# A minibinder on a homeodomain-like protein

Our target was a homeodomain-like domain-containing protein from Thiohalospira halophila: MEAVAEVVGWYSAARLAARLGGKTLHVPERMDEGHLIALIVGPDKAKEISDMMGGENIELPSTCEIQQEMERSRLHDNICEMAARGVETKTIARWLHMSRKTVQKVLDQQQAIVDAYKAKHPRRQEVQK

Our starting binder had 82 residues: SEEREEEIEELIEFIDELIEEIEEEEEPDEEALELLRALKRALKEDLEDAKVAAALIMKHFRKKGSFGFYFKFSSKTLPVLQ

Modelled complex:
């Protein structure tokens, strides 16, 4: 995926993944305008891919992998929201069907953000009068 | 619909703000910038392409340990692209 993006940019790489994801894509050594790659990203970018990667197989993330990343992010947002409302880690883990260790790892990552913010903005910002 | 178009325009404005924030860093994350620009284009043209770009950005920030950007990005983006 990254190799394709390096050649034609992330927009064209995303278009390829959306349409051909989950398959090993064989890059022809000679690209023609009728090839699936050319139909998706255009003939000029398809030729760039064949010039750099012709004869290679490339792997694109599947629709399932894309959905899993989105769901992971939703779970992380939910963890942070529940913790901000005072829900205990063990309760969050129970409600979301996750291990307490995973929940704590997410919250530690968020706490590191808060700590970095406090280091940049000393207590004087906490006193508004 | 008009509501969806407004949500997409607001998301594009947020992405522009995020791009500026990353560009102000001493060592800007160029891959993040390329991904964010790809998402902006996709939001105007094809929401399925936009979902792919958004997932790649979330994965990128998570893998790099850029959790400030990760949570900021995911909280603004997920409500629009679900």
């Amino acid at each position: 995926m990254e190799a394709v993006a390096e050649v034609v940019g992330w927009y064209s790489a995303a278009r390829l993944a959306a349409r051909l994801g989950g398959k090993t894509l064989h890059v022809p050594e000679r690209m023609d305008e009728g090839h699936l790659i050319a139909l998706i990203v255009g003939p000029d970018k398809a030729k760039e891919i064949s010039d750099m990667m012709g004869g290679e197989n490339i792997e694109l993330p599947s629709t399932c992998e894309i959905q899993q990343e989105m769901e992971r992010s939703r779970l992380h947002d939910n963890i942070c929201e529940m913790a901000a409302r005072g829900v205990e880690t063990k309760t969050i883990a129970r409600w979301l069907h996750m291990s307490r260790k995973t929940v704590q790892k997410v919250l530690d990552q968020q706490q590191a953000i808060v700590d970095a913010y406090k280091a940049k903005h000393p207590r004087r910002q906490e006193v508004q009068k | 619909s008009e509501e969806r178009e407004e949500e997409i325009e607001e998301l594009i404005e947020f992405i522009d703000e995020l791009i500026e924030e990353i560009e102000e860093e001493e060592e800007p994350d160029e891959e993040a910038l390329e991904l964010l620009r790809a998402l902006k284009r996709a939001l105007k043209e094809d929401l399925e392409d936009a979902k792919v770009a958004a997932a790649l950005i979330m994965k990128h920030f998570r893998k790099k340990g850029s959790f400030g950007f990760y949570f900021k990005f995911s909280s603004k983006t997920l409500p629009v692209l679900q």

The site was mostly helical. Binder helix 2 lay against target Trp10 and Tyr11. Helix 3 ran from target Ala14 and Arg15 across Ile66, Glu69 and Met70, and helix 4 reached from target Ser73 toward Ile113.

Every structure and binding effect here was predicted by computer, and none was measured at the bench. Each design made one change to the parent, the best binder up to that point.

## From Trp10 to the Met70 surface

We began with p.Glu31Gln, whose predicted effect was neutral. Binder Glu31 had rested against target Trp10, and glutamine did the same, suggesting that the charge mattered little. The parent stayed.

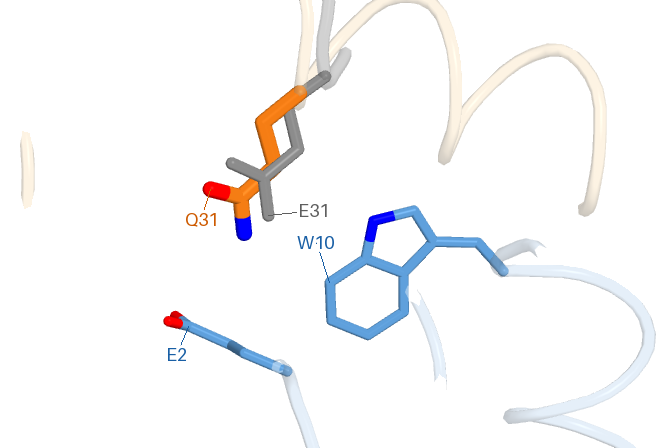
The p.Glu31Gln site near target Glu2 and Trp10, with the old side chain gray, the new one orange and target residues blue. Each close-up shows one of several predicted models, with close polar atoms joined by dashes; the text goes by what most predictions agree on, which may be fewer bonds.

With p.Met58Lys, the design was far less likely to bind, by the model. Methionine had packed against target Met70 and Ser73, whereas the lysine design could not be placed with confidence. A charge was probably costly in this partly greasy spot.

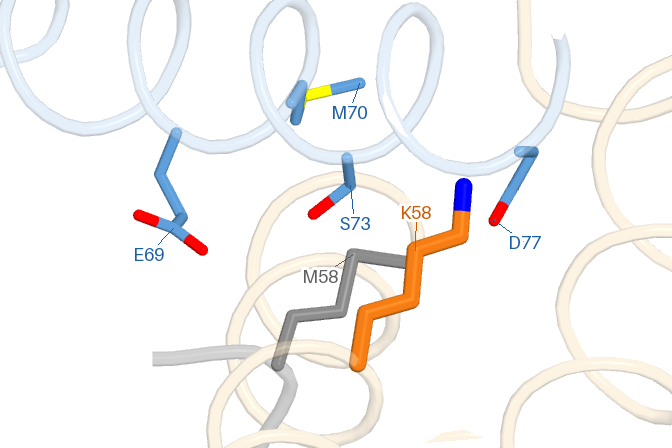
The p.Met58Lys site with target Glu69, Met70, Ser73 and Asp77.

The change p.Leu78Trp underperformed in silico. Leucine had touched target Met70, Ser73 and Arg74, but tryptophan kept only Met70. Binder Ala55 also lost target Glu69 and Met70, while binder Met58 shifted from Met70 to Glu69. The bulky ring seems to have disturbed its neighbors.

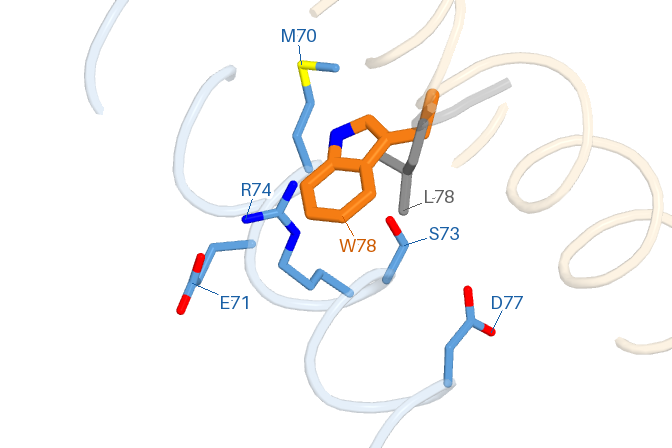
The p.Leu78Trp site with target Met70, Ser73, Arg74 and Asp77.

Next, p.Val52Tyr gave a large predicted loss. Valine had nestled among target Ala14, Ala18 and Ile66, and with tyrosine no reliable arrangement of the complex emerged. This nonpolar hollow probably had no room for the ring.

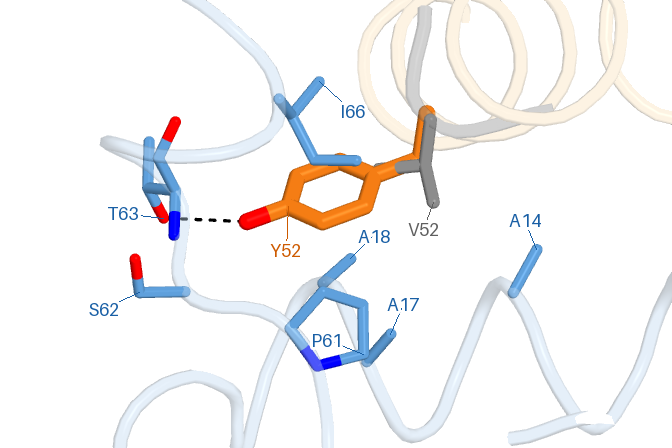
The p.Val52Tyr site with target Ala14, Ala17, Ala18 and Ile66.

## The Asp77 edge, helix 1 and Tyr11

For p.Ser75Asp, the predicted effect was strongly negative. Serine had only grazed target Asp77, yet aspartate left the model unsure where the binder sat. Repulsion between neighboring carboxylates was a plausible cause.

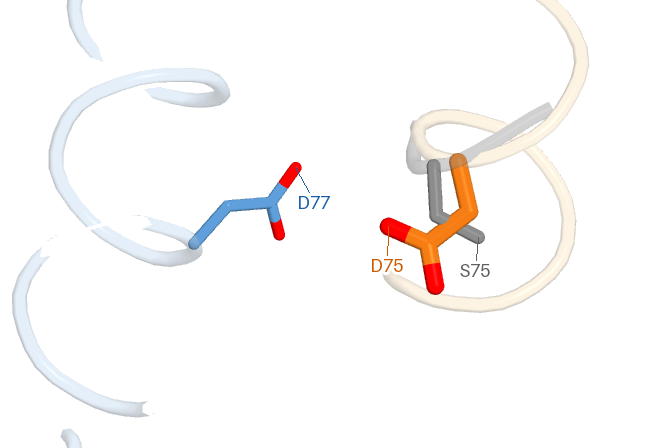
The p.Ser75Asp site beside target Asp77.

The design with p.Leu18Ile was superior by the score and became the parent. Neither side chain, in binder helix 1, made lasting contact with the target, so the contacts offered no explanation. An effect on the binder's own packing was possible.

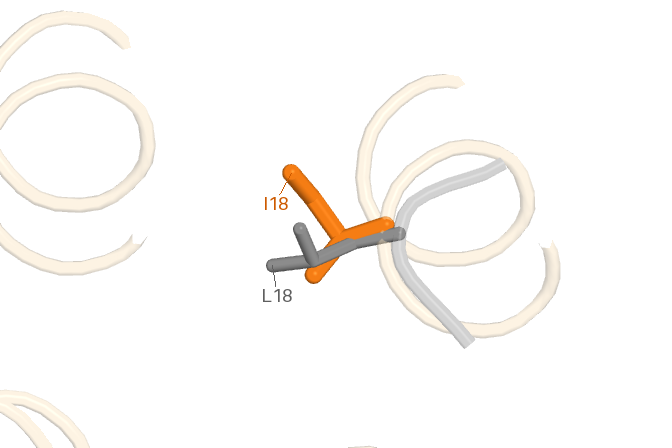
The p.Leu18Ile site, with no target residue near enough to draw.

A predicted loss followed p.Arg41Gln. Both arginine and glutamine lay against target Tyr11, so the contacts left the cause open. Arginine's longer, positively charged side chain may have suited the aromatic ring better. We kept the parent.

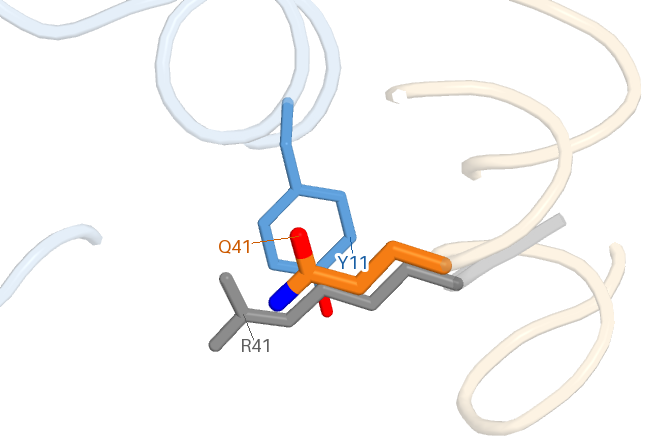
The p.Arg41Gln site beside target Tyr11.

## Helix 4 and the Trp10 patch

The change p.Phe67Leu was markedly inferior by the score. Phenylalanine had covered target Gln109 and Ile113, while leucine reached only Ile113. Binder Tyr70 lost its hold on target His76 and hydrogen-bonded to Glu69 instead, and binder Phe71 left target Cys80. The ring apparently helped position its aromatic neighbors.

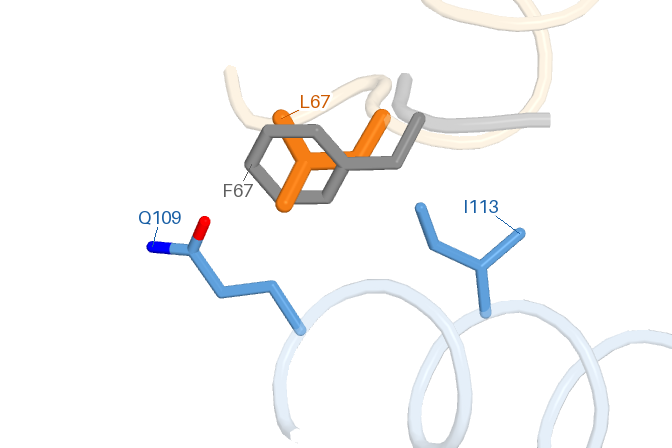
The p.Phe67Leu site with target Gln109 and Ile113.

With p.Leu35Met came a predicted gain, and this design became the parent. Leucine and methionine both packed on target Trp10, so no new contact accounted for it. Perhaps the flexible, sulfur-containing chain fitted the indole ring more closely.

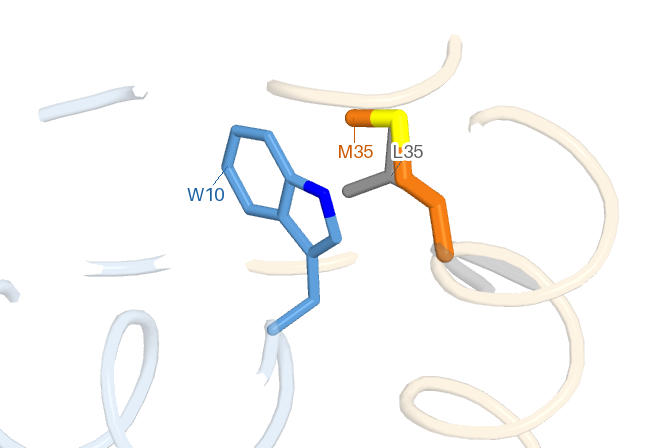
The p.Leu35Met site beside target Trp10.

On this new parent, p.Phe67Leu again underperformed badly in silico. This time leucine retained both target Gln109 and Ile113, but binder Tyr70 lost its hydrogen bond to target His76, and binder Phe71 lost target Val106. The His76 bond vanished in both leucine designs, supporting the idea that phenylalanine braced helix 4 against the target.

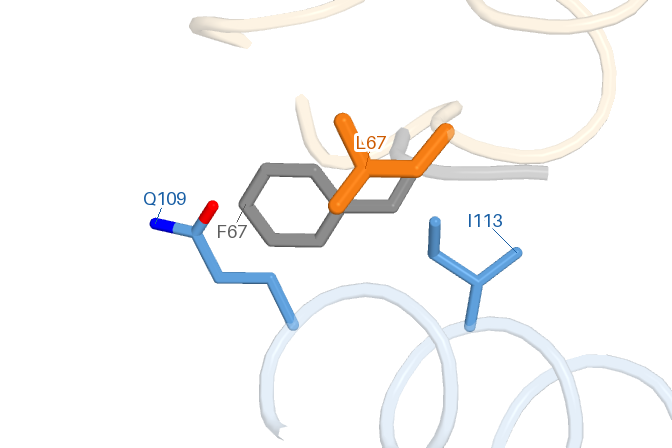
The p.Phe67Leu site in the Met35 binder, with target Gln109 and Ile113.

## Around Glu69, Ser73 and Arg74

The model made the p.Leu78Phe design much less likely to bind. Of leucine's partners, target Met70, Ser73 and Arg74, phenylalanine kept only Arg74, and binder Tyr70 lost its hydrogen bond to Ser73. Taken with tryptophan, this suggested that rigid rings fitted here less well than a branched aliphatic chain.

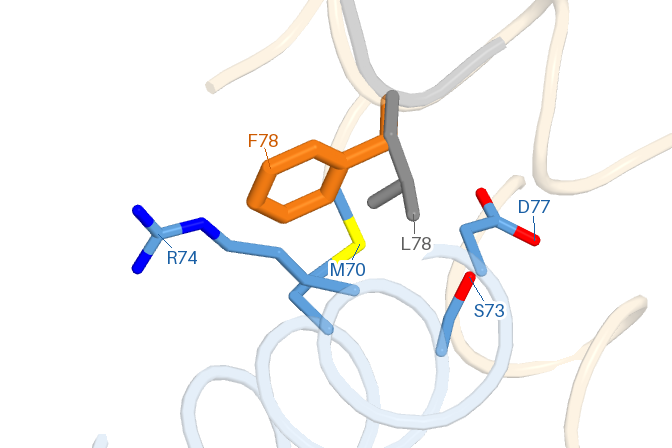
The p.Leu78Phe site with target Met70, Ser73, Arg74 and Asp77.

Then p.Lys59His produced a steep predicted loss. Histidine packed on target Glu69 as lysine had, and binder Leu56 even picked up target Met1, so the contacts did not explain the drop. A mostly neutral histidine may have lacked lysine's attraction to the glutamate.

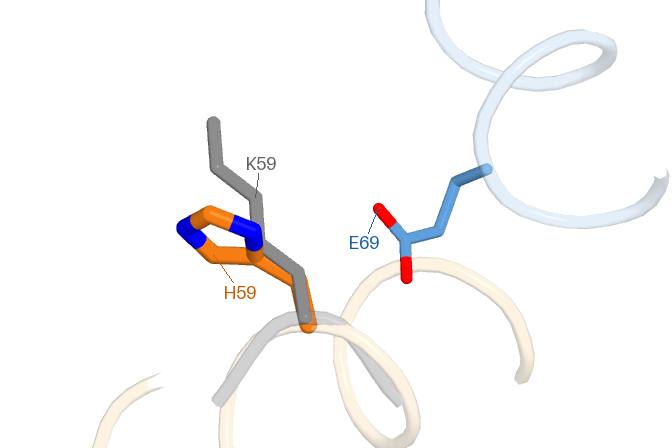
The p.Lys59His site beside target Glu69.

The predicted effect of p.Ser74Tyr was negative. Serine had hydrogen-bonded to target Asp77. Tyrosine bonded to that residue's backbone and packed against target Ser73, His76 and Asp77, while binder Phe71 moved off target Cys80 toward Gln109 and Gln110. The added surface apparently failed to compensate for that rearrangement.

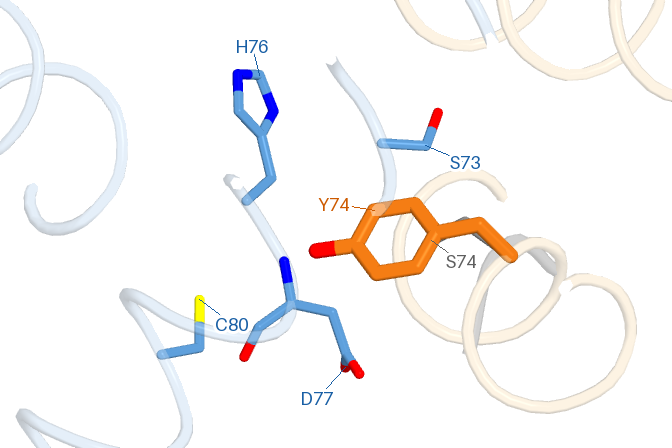
The p.Ser74Tyr site with target Ser73, His76, Asp77 and Cys80.

## Helix 3 and the His76 region

The p.Ala53Leu design outperformed the parent in silico and replaced it. Alanine had scarcely reached target Ala14, whereas leucine packed on both Ala14 and Trp10. Binder Glu31 gained a hydrogen bond to Trp10, binder Leu56 reached target Met1, and binder Arg41 no longer sat close to the like charge of target Lys45. Leucine probably filled a nonpolar gap.

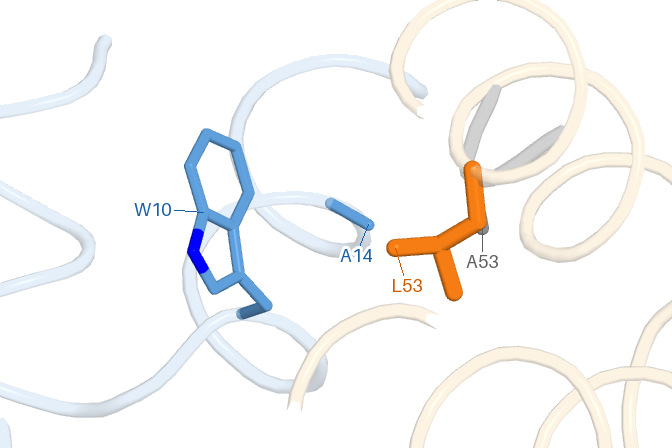
The p.Ala53Leu site with target Trp10 and Ala14.

By the score, p.Ala55Glu was far inferior. Alanine had fitted against target Ile66, Glu69 and Met70. Glutamate lost Met70 and brought a negative charge close to Glu69. Binder Leu56 lost target Met1 and Ile66, and binder Glu31 its bond to target Trp10. Bulk and repulsion together likely unseated helix 3.

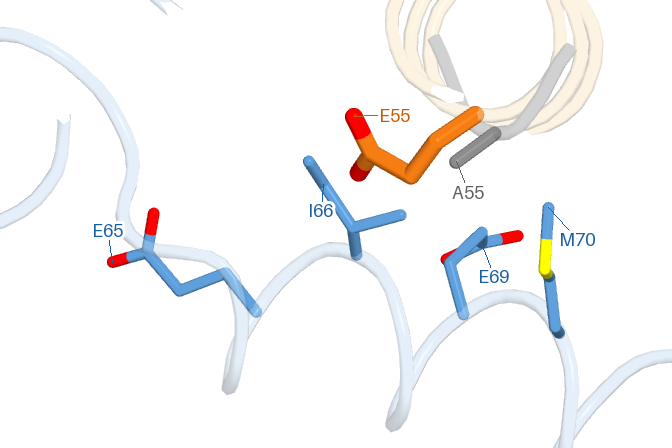
The p.Ala55Glu site with target Glu65, Ile66, Glu69 and Met70.

The change p.Tyr70Phe brought a large predicted loss. The ring still packed on target Ser73 and His76, but without the hydroxyl the hydrogen bonds to them disappeared, and binder Phe71 lost target Val106. That polar tip appeared to anchor this part of the interface.

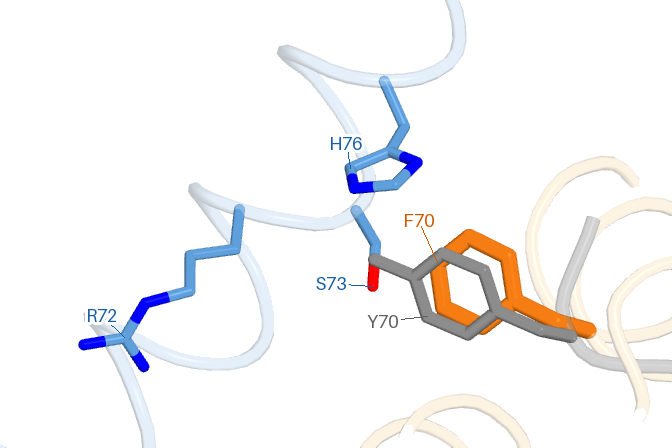
The p.Tyr70Phe site with target Arg72, Ser73 and His76.

## The interface as a whole

The best design carried p.Leu18Ile, p.Leu35Met and p.Ala53Leu. It was far superior to the start by the score, and its interface was predicted with confidence.

Its sequence was: SEEREEEIEELIEFIDEIIEEIEEEEEPDEEALEMLRALKRALKEDLEDAKVLAALIMKHFRKKGSFGFYFKFSSKTLPVLQ

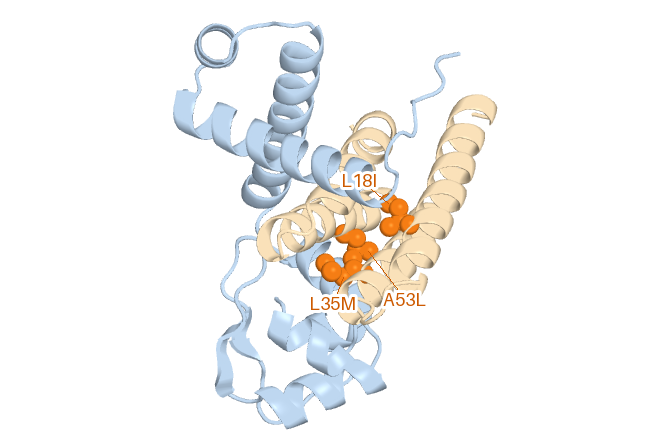
The final complex, with the target pale blue, the binder pale orange and side chains differing from the start as orange spheres.

So what did this target want? Around its Trp10 and Ala14, the predictions favored nonpolar coverage from binder Met35 and Leu53, with Arg41 against target Tyr11. Away from the interface, they preferred isoleucine at binder position 18.

Across target Ile66 and Met70, they favored compact binder side chains at Val52 and Ala55, uncharged Met58, and aliphatic Leu78. Near target Glu69 they preferred binder Lys59. Binder Asp46 and Asp49 formed salt bridges with the target's Arg15 and Arg19 patch, as did binder Arg62 with Glu69, though none of these binder positions was varied.

On helix 4, the predictions favored the Phe67 ring, the Tyr70 hydroxyl bonding to target Ser73 and His76, and a small hydrogen-bonding Ser74, with the untested Phe71 packed alongside. They argued against aromatic rings at binder positions 52, 74 and 78, lysine at 58, and acidic side chains at 55 or 75, where the target already presented negative charge.